Side-chain recognition between a minibinder and RNA pyrophosphohydrolase

An arginine on a strand of RNA pyrophosphohydrolase from Alphaproteobacteria marks this binding site, offering a positive charge close to acidic side chains and exposed hydrophobic ones.

The target sequence is: MTDPSSLPYRPNVGAALFNHAGKILIARRLEHQAVLSHPWQLPQGGIDPGEDPAIAVMRELREEIGTNAAIILGSIAEWLSYDFPPEIRTSLGTRHRGQRQRWFALRFTGTDDLIRLDADAHQEFSAWRWADLAEIPALAVPFKRHIYERIARDFAVFAKPEGE

The starting design, a minibinder of 78 residues, is: MSEITLEEAVDAVKDILFKNLEVLLDAELSDEGRARLFSLSDDELIDIMHVAMIKGDTREEAEEVFDELVEEARRARQ

Modelled complex:
């Protein structure tokens, strides 16, 4: 019998997408019956086998928000991980222990009308808005919160109007 | 159609929870994972809702949400 704590992490990328004013994009998960207590998150998704993380983040933006009109400003070099709650992992027999994420800061280069949540057949988000970077730790579910705190600290330099 | 049973209403809630757990985990769960969820008691389901941050900061609030979902499932058949 495989010990759940020996399960692999699923490799994942996340996008801290800043507009020209230095606000960050947050998106509301498409959910069933509006029962999630923390439905807002940054765009994120799995890395395909053999895919470079920087390529993955641009693909995830196009898939999730309909546009990858953005330039990479920087990244957190280390993988940031979170475990799925053990109750969920053991009760449902998940294949992964949790996720390991590479996080990228990007500058949006388009206009807001390029953002289309219904562009992909598998719509992930139901709403989006520009938010202050300082808001994001409170948006996160507790088991992801340490990651969003790290993002808010490390990417603070980008949370200002472009050219400043 | 006749009134649905409590068991049928709870099964409808389990389906909602399964779909939202896939959203939360950003991953497809297996047929085995679904079967495991459907075999849980109400108390076990409420514990899962609480740790998954399905509406409610406390277990008591998660229980209230569970009861509300069951009642909504019953109303949908009327």
């Amino acid at each position: 019998m495989t010990d759940p704590s020996s399960l692999p992490y699923r490799p994942n990328v996340g996008a801290a997408l800043f507009n020209h004013a230095g606000k960050i994009l947050i998106a509301r998960r498409l959910e069933h019956q509006a029962v999630l207590s923390h439905p807002w998150q940054l765009p994120q998704g799995g890395i395909d086998p053999g895919e470079d993380p920087a390529i993955a983040v641009m693909r995830e933006l196009r898939e999730e928000i309909g546009t990858n009109a953005a330039i990479i400003l920087g990244s957190i070099a280390e993988w940031l991980s979170y475990d799925f709650p053990p109750e969920i992992r053991t009760s449902l027999g998940t294949r992964h222990r949790g996720q390991r994420q590479r996080w990228f800061a990007l500058r949006f280069t388009g206009t807001d009308d390029l953002i289309r949540l219904d562009a992909d057949a598998h719509q992930e988000f139901s709403a989006w808005r520009w938010a202050d970077l300082a808001e994001i730790p409170a948006l996160a579910v507790p088991f992801k919160r340490h990651i969003y705190e790290r993002i808010a600290r490390d990417f603070a330099v980008f949370a200002k109007p472009e050219g400043e | 159609m006749s009134e649905i049973t409590l068991e049928e209403a709870v099964d409808a809630v389990k389906d909602i929870l399964f779909k939202n757990l896939e959203v939360l985990l950003d991953a497809e769960l297996s047929d085995e994972g679904r079967a495991r969820l459907f075999s849980l008691s109400d108390d076990e389901l409420i514990d899962i809702m609480h740790v998954a941050m399905i509406k409610g900061d406390t277990r008591e609030e998660a229980e209230e949400v569970f009861d509300e979902l069951v009642e909504e499932a019953r109303r949908a058949r009327q």

All structures and binding changes here come from a computational model, not from measurement.

That arginine, target R10, initially forms a salt bridge with D26, in the loop after the binder's first helix. Just before the loop, binder L24 and L25 rest against target F143, F84 and I88. The binder's second and third helices meet the target helix running from E87 to L92, and the following binder loop pairs with the backbone of target V35 and S37. Every swap alters the binder, and each mutant is made from the best design so far.

Mutant 1. The model suggests that I16->K + K19->E + D26->A leaves affinity far lower than before. Binder I16 and K19 originally lie against target Q33 and H32, and alanine cannot reproduce the salt bridge to target R10. The mutant cannot be placed reliably on the target, so the damage cannot be traced to one swap. The starting design stays.

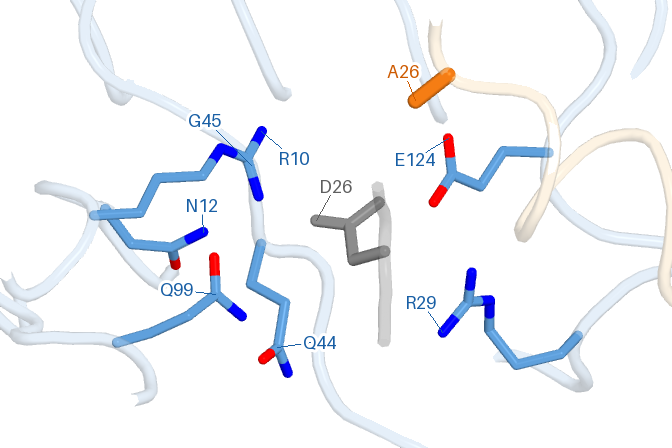
D26->A, laid onto the earlier pose near target R10 and E124, with the old side chain gray, the new one orange and target residues blue. The close-ups each come from a single predicted structure, whose polar contacts are dashed; the text counts only contacts that most of the models share.

Mutant 2. If D26->F + K55->G is made, binding is likely to be much poorer. The pair removes both the charge facing target R10 and a side chain resting on target V35. Glycine may also loosen the loop that pairs with the target backbone, but there is no dependable structure in which to check this.

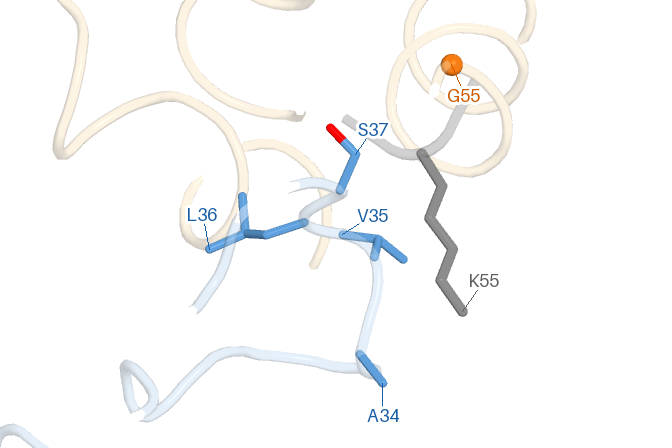
K55->G, laid onto the earlier pose beside target A34, V35, L36 and S37.

Mutant 3. Judged against the starting design, R36->S + V51->Y + G56->A confers greatly diminished predicted binding. Binder R36 originally hydrogen-bonds to the backbone of target T90, V51 fits against target P85, E87 and I88, and G56 grazes target S37. Serine may be too short and tyrosine too bulky, although the new arrangement is uncertain.

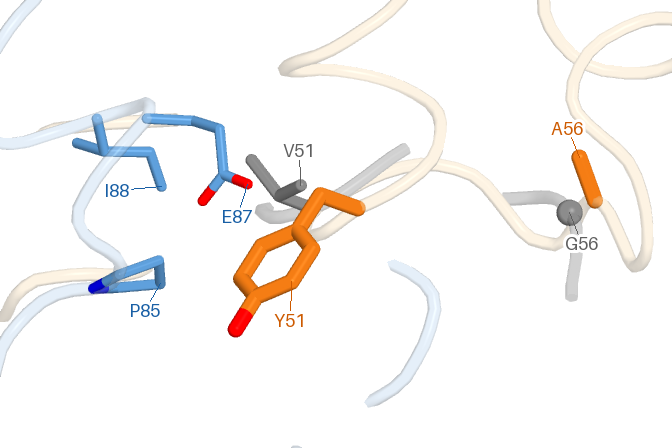
V51->Y + G56->A, with target P85, E87 and I88.

Mutant 4. The model suggests that V23->R + I48->L lowers affinity. In the first helix, arginine keeps the backbone hydrogen bond to target R29, but shifts its packing to target L30 and bonds to that backbone. In the third, leucine touches target I88 without retaining E87. Binder N20 and V51 also lose packing, which may outweigh the added bond. The starting design remains the best so far.

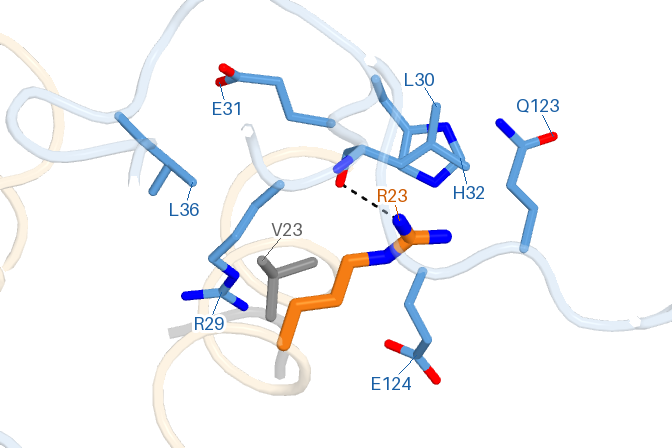
V23->R, with target R29, L30, E31 and H32.

Mutant 5. With V23->G + A27->M + G33->Q, binding is likely to be better. Binder G23 makes its backbone hydrogen bond to target E31 instead of R29. Where alanine has no lasting contact, M27 reaches from the loop to target R10 and F84, and Q33 in the second helix settles on target L92. The added packing plausibly compensates for the loss of binder D26's salt bridge. All three swaps carry forward.

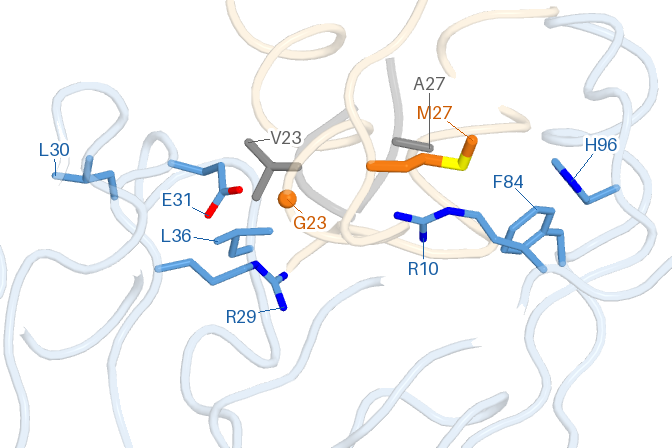
V23->G + A27->M, with target R10, R29, E31 and F84.

Mutant 6. Compared with mutant 5, L24->V + R36->Y + L37->M + L69->A gives weaker predicted binding. The shorter V24 keeps target F143 but loses V141, and A69 no longer reaches target V35. Binder Y36 and M37 still cover target L92, yet tyrosine lacks arginine's hydrogen bonds to the target backbone from T90 to L92. Both lost packing and lost bonds may contribute.

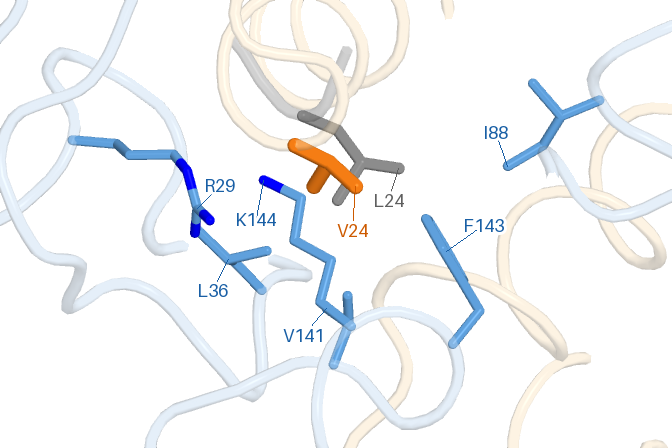
L24->V, with target V141, F143 and K144.

Mutant 7. In the model, L24->S + R36->F + I48->F + V51->S leaves affinity far lower. Small polar serines replace side chains that meet target V141 and F143 on one side and P85 and E87 on the other. Binder F36 cannot donate arginine's hydrogen bonds, and F48 adds bulk at a marginal contact. No trustworthy pose emerges to separate these effects.

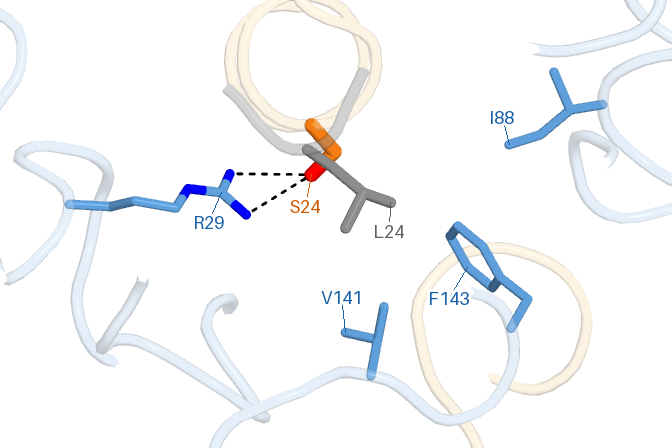
L24->S, with target R29, I88, V141 and F143.

Mutant 8. If L21->W + L25->Y + M27->W + V51->E is made, binding is likely to be much poorer. Large rings replace three aliphatic side chains that together cover target I88, F84 and R10, while a carboxylate arrives beside target E87. Crowding and charge repulsion are reasonable suspects, though the model finds no convincing fit to inspect. Mutant 5 stays.

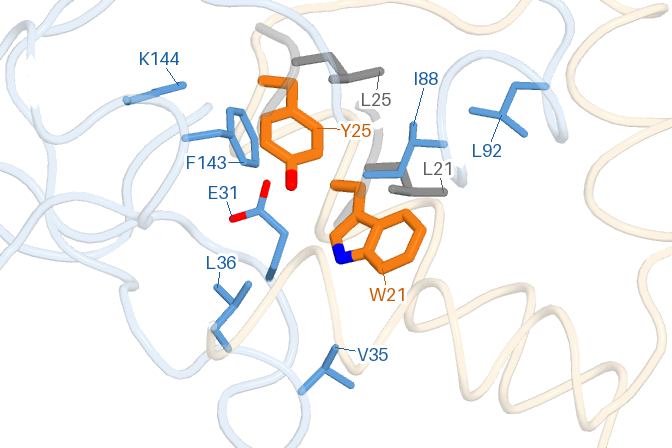
L25->Y + L21->W, laid onto the earlier pose near target I88, L92 and F143.

Mutant 9. Judged against mutant 5, I16->L + D26->F + L29->E + L37->F confers improved predicted binding. Binder D26 makes hydrogen bonds but sits near the like charges of target E64 and E124. F26 keeps the backbone bond to target R10 and lays its ring against Q41, Q44 and F125, so relief of repulsion and broader packing may explain the gain. Binder L16 shifts from target H32 to Q33, while E29 and F37 make little contact. All four swaps are kept, including one that fares badly with different neighbours in mutant 2.

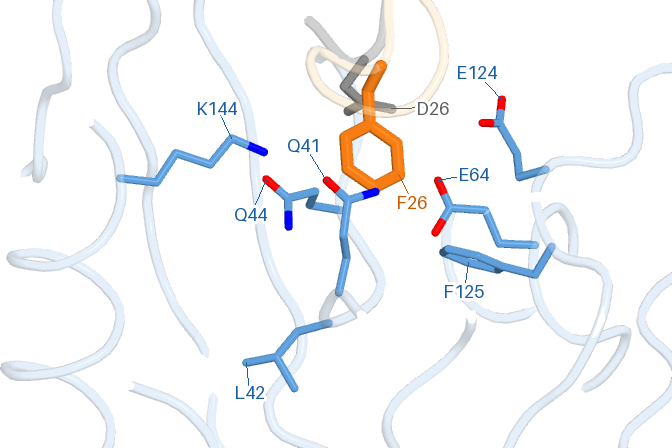
D26->F, with target Q41, Q44, E64, E124 and F125.

Mutant 10. The model suggests that E29->F + I48->V raises affinity. In the binder loop, a glutamate with no stable partner gives way to a ring lying on target L92, a natural hydrophobic match. V48 touches target E87 as isoleucine does. Elsewhere, binder L24 regains target F143 and L25 meets target Y82, while L21 and M27 leave target L92, so some benefit may come from a wider resettling. Both swaps carry forward.

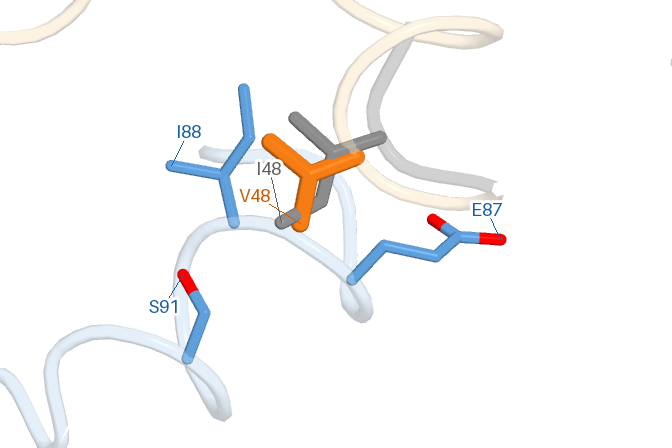
I48->V, with target E87, I88 and S91.

Mutant 11. With N20->S + L21->N + F29->Y + I54->F, binding is likely to be far poorer. Beforehand, binder N20, L21 and F29 rest on target L36, I88 and L92 respectively, and the backbone of I54 bonds to target S37. Adding polarity against hydrophobic partners may be costly, but the mutant's placement is too uncertain to confirm it.

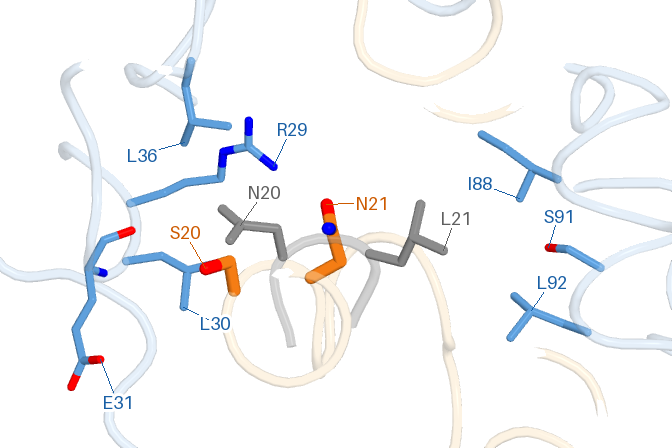
N20->S + L21->N, laid onto the earlier pose near target R29, L36 and I88.

Mutant 12. Against mutant 10, L21->F + R36->F gives sharply diminished predicted binding. A rigid ring may fit target I88 less well than leucine does. At binder position 36, phenylalanine cannot copy arginine, which lies along target S91, L92 and G93 while bonding to the T90 backbone. Without a credible pose, either swap could be responsible.

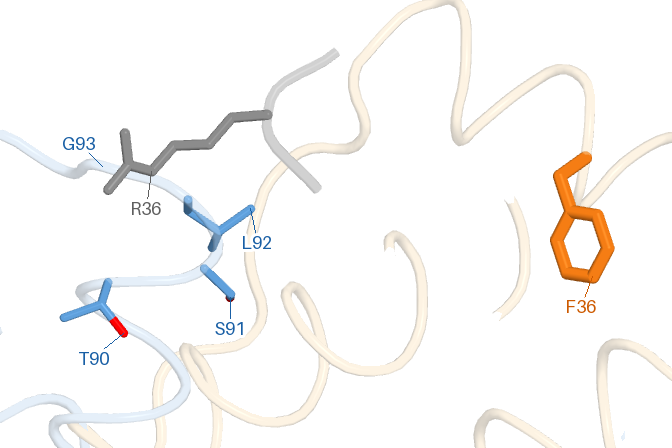
R36->F, laid onto the earlier pose beside target T90, S91, L92 and G93.

Mutant 13. The model suggests that E28->Q + F29->Y + Q33->E + K55->H leaves affinity much lower. Binder E28 only brushes target H122, whereas F29 and Q33 both engage target L92, and K55 lies along target V35 and S37. Glutamate cannot donate glutamine's hydrogen bond to the L92 backbone, and tyrosine brings a hydroxyl to a hydrophobic contact. These remain possible causes only, since the complex is poorly defined.

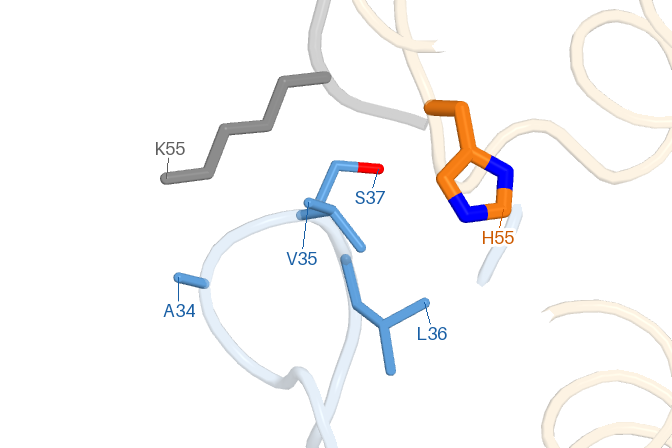
K55->H, laid onto the earlier pose beside target A34, V35, L36 and S37.

Mutant 14. If E28->M + A52->G + I54->G + K55->A is made, binding is likely to be comparable. Binder M28 gains packing on target H122, G52 largely lets go of target I88, and A55 loses target V35. G54 preserves the hydrogen bond to target S37, which needs only the binder's backbone. Gains and losses appear to cancel, and mutant 10 remains the best design so far.

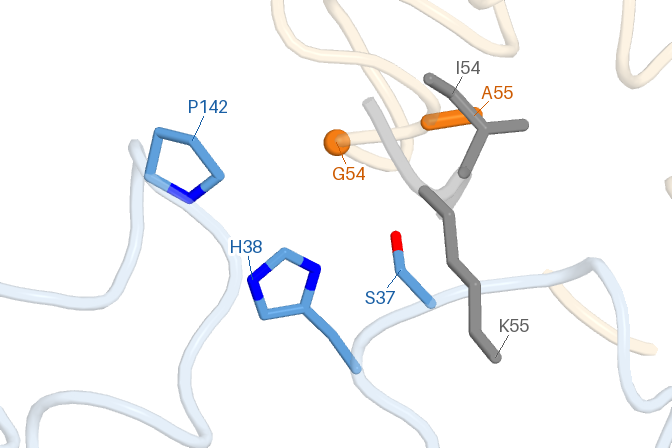
I54->G + K55->A, with the old binder laid onto the new pose near target S37, H38 and P142.

Mutant 15. Judged against mutant 10, M53->K + K55->G + V65->S confers improved predicted binding. Where methionine only skims the target loop, K53 makes backbone hydrogen bonds to target S37 and lies against H38 and P142. G55 keeps its backbone pairing with target V35, binder I54 gains target L36, and S65 in the fourth helix hardly participates. Closer pairing of the two loops is a plausible cause, and all three swaps are kept. The design now contains both swaps of mutant 2, suggesting that their effect depends on the surrounding sequence.

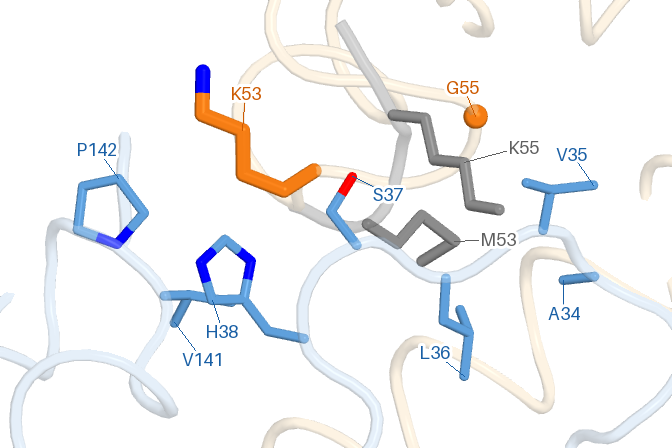
M53->K + K55->G, with target V35, S37, H38 and P142.

Mutant 16. In the model, Q33->D + V51->F leaves affinity far lower. Aspartate loses glutamine's hydrogen bond to the backbone of target L92, and F51 keeps target P85 and E87 but loses I88. Binder R36, though unchanged, also gives up target T90, S91 and L92. The pair seems to dislodge the second helix from this edge of the site.

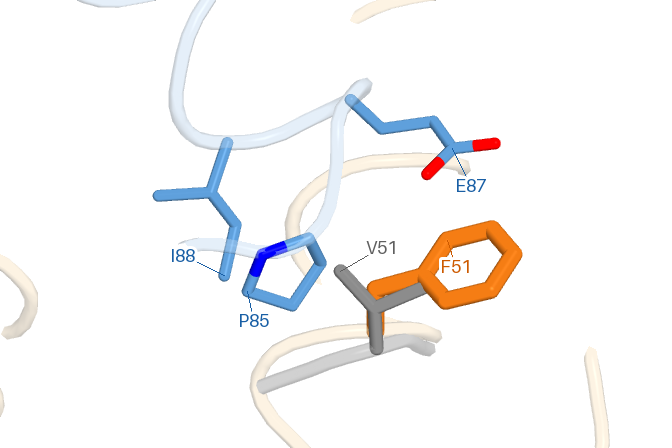
V51->F, with target P85, E87 and I88.

Mutant 17. With F26->D + R36->F + V51->S, binding is likely to be poorer. D26 surrenders packing on target Q41 and F125 and returns a negative charge to the vicinity of E64 and E124. F36 retains only target S91. Binder S51 adds a hydrogen bond to target E87, apparently too little to offset the losses, and the swaps are dropped.

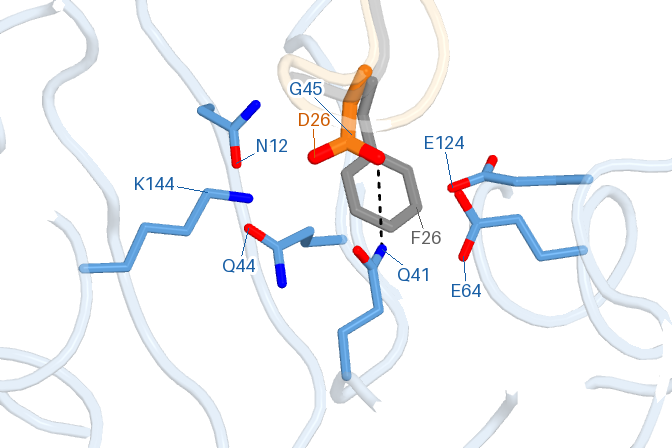
F26->D, with target Q41, Q44, E64 and E124.

The best design overall is mutant 15, which also carries the changes accumulated in mutants 5, 9 and 10 and is predicted to bind far better than the start, with a confidently modelled interface.

Its sequence is: MSEITLEEAVDAVKDLLFKNLEGLLFMEFSDEQRARFFSLSDDELIDVMHVAKIGGDTREEAEESFDELVEEARRARQ

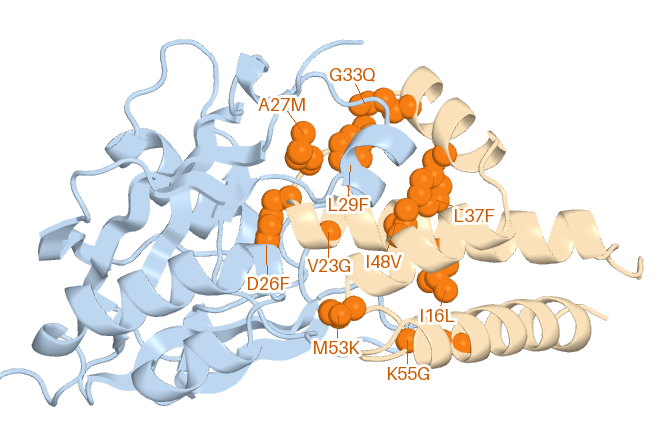
The whole final complex, with the target pale blue, the binder pale orange and side chains that differ from the start as orange spheres.

Because the swaps come in groups, the preferences at single positions are inferences. At the centre, the predictions favor a hydrophobic run on the binder: L21 against target I88, L24 against target V141 and F143, L25 against target Y82 and F84, and a flexible M27 against target R10 and F84. Alongside binder G23 and M27, they favor a neutral ring at position 26, which covers target Q41, Q44 and F125 while its backbone holds R10.

Around target L92, the predictions favor binder F29 for packing, with Q33 and R36 as hydrogen-bond donors to the target backbone. Compact valines at binder positions 48 and 51 suit the surface near target E87. The loop from binder K53 to G55 needs a backbone able to pair with target V35 and S37.

The changes to avoid are those that accompany weaker predicted binding: rings or polar groups at binder positions 21 and 51, shorter side chains at 24, a restored acid at 26, tyrosine at 29, acids at 33, and loss of the arginine at 36.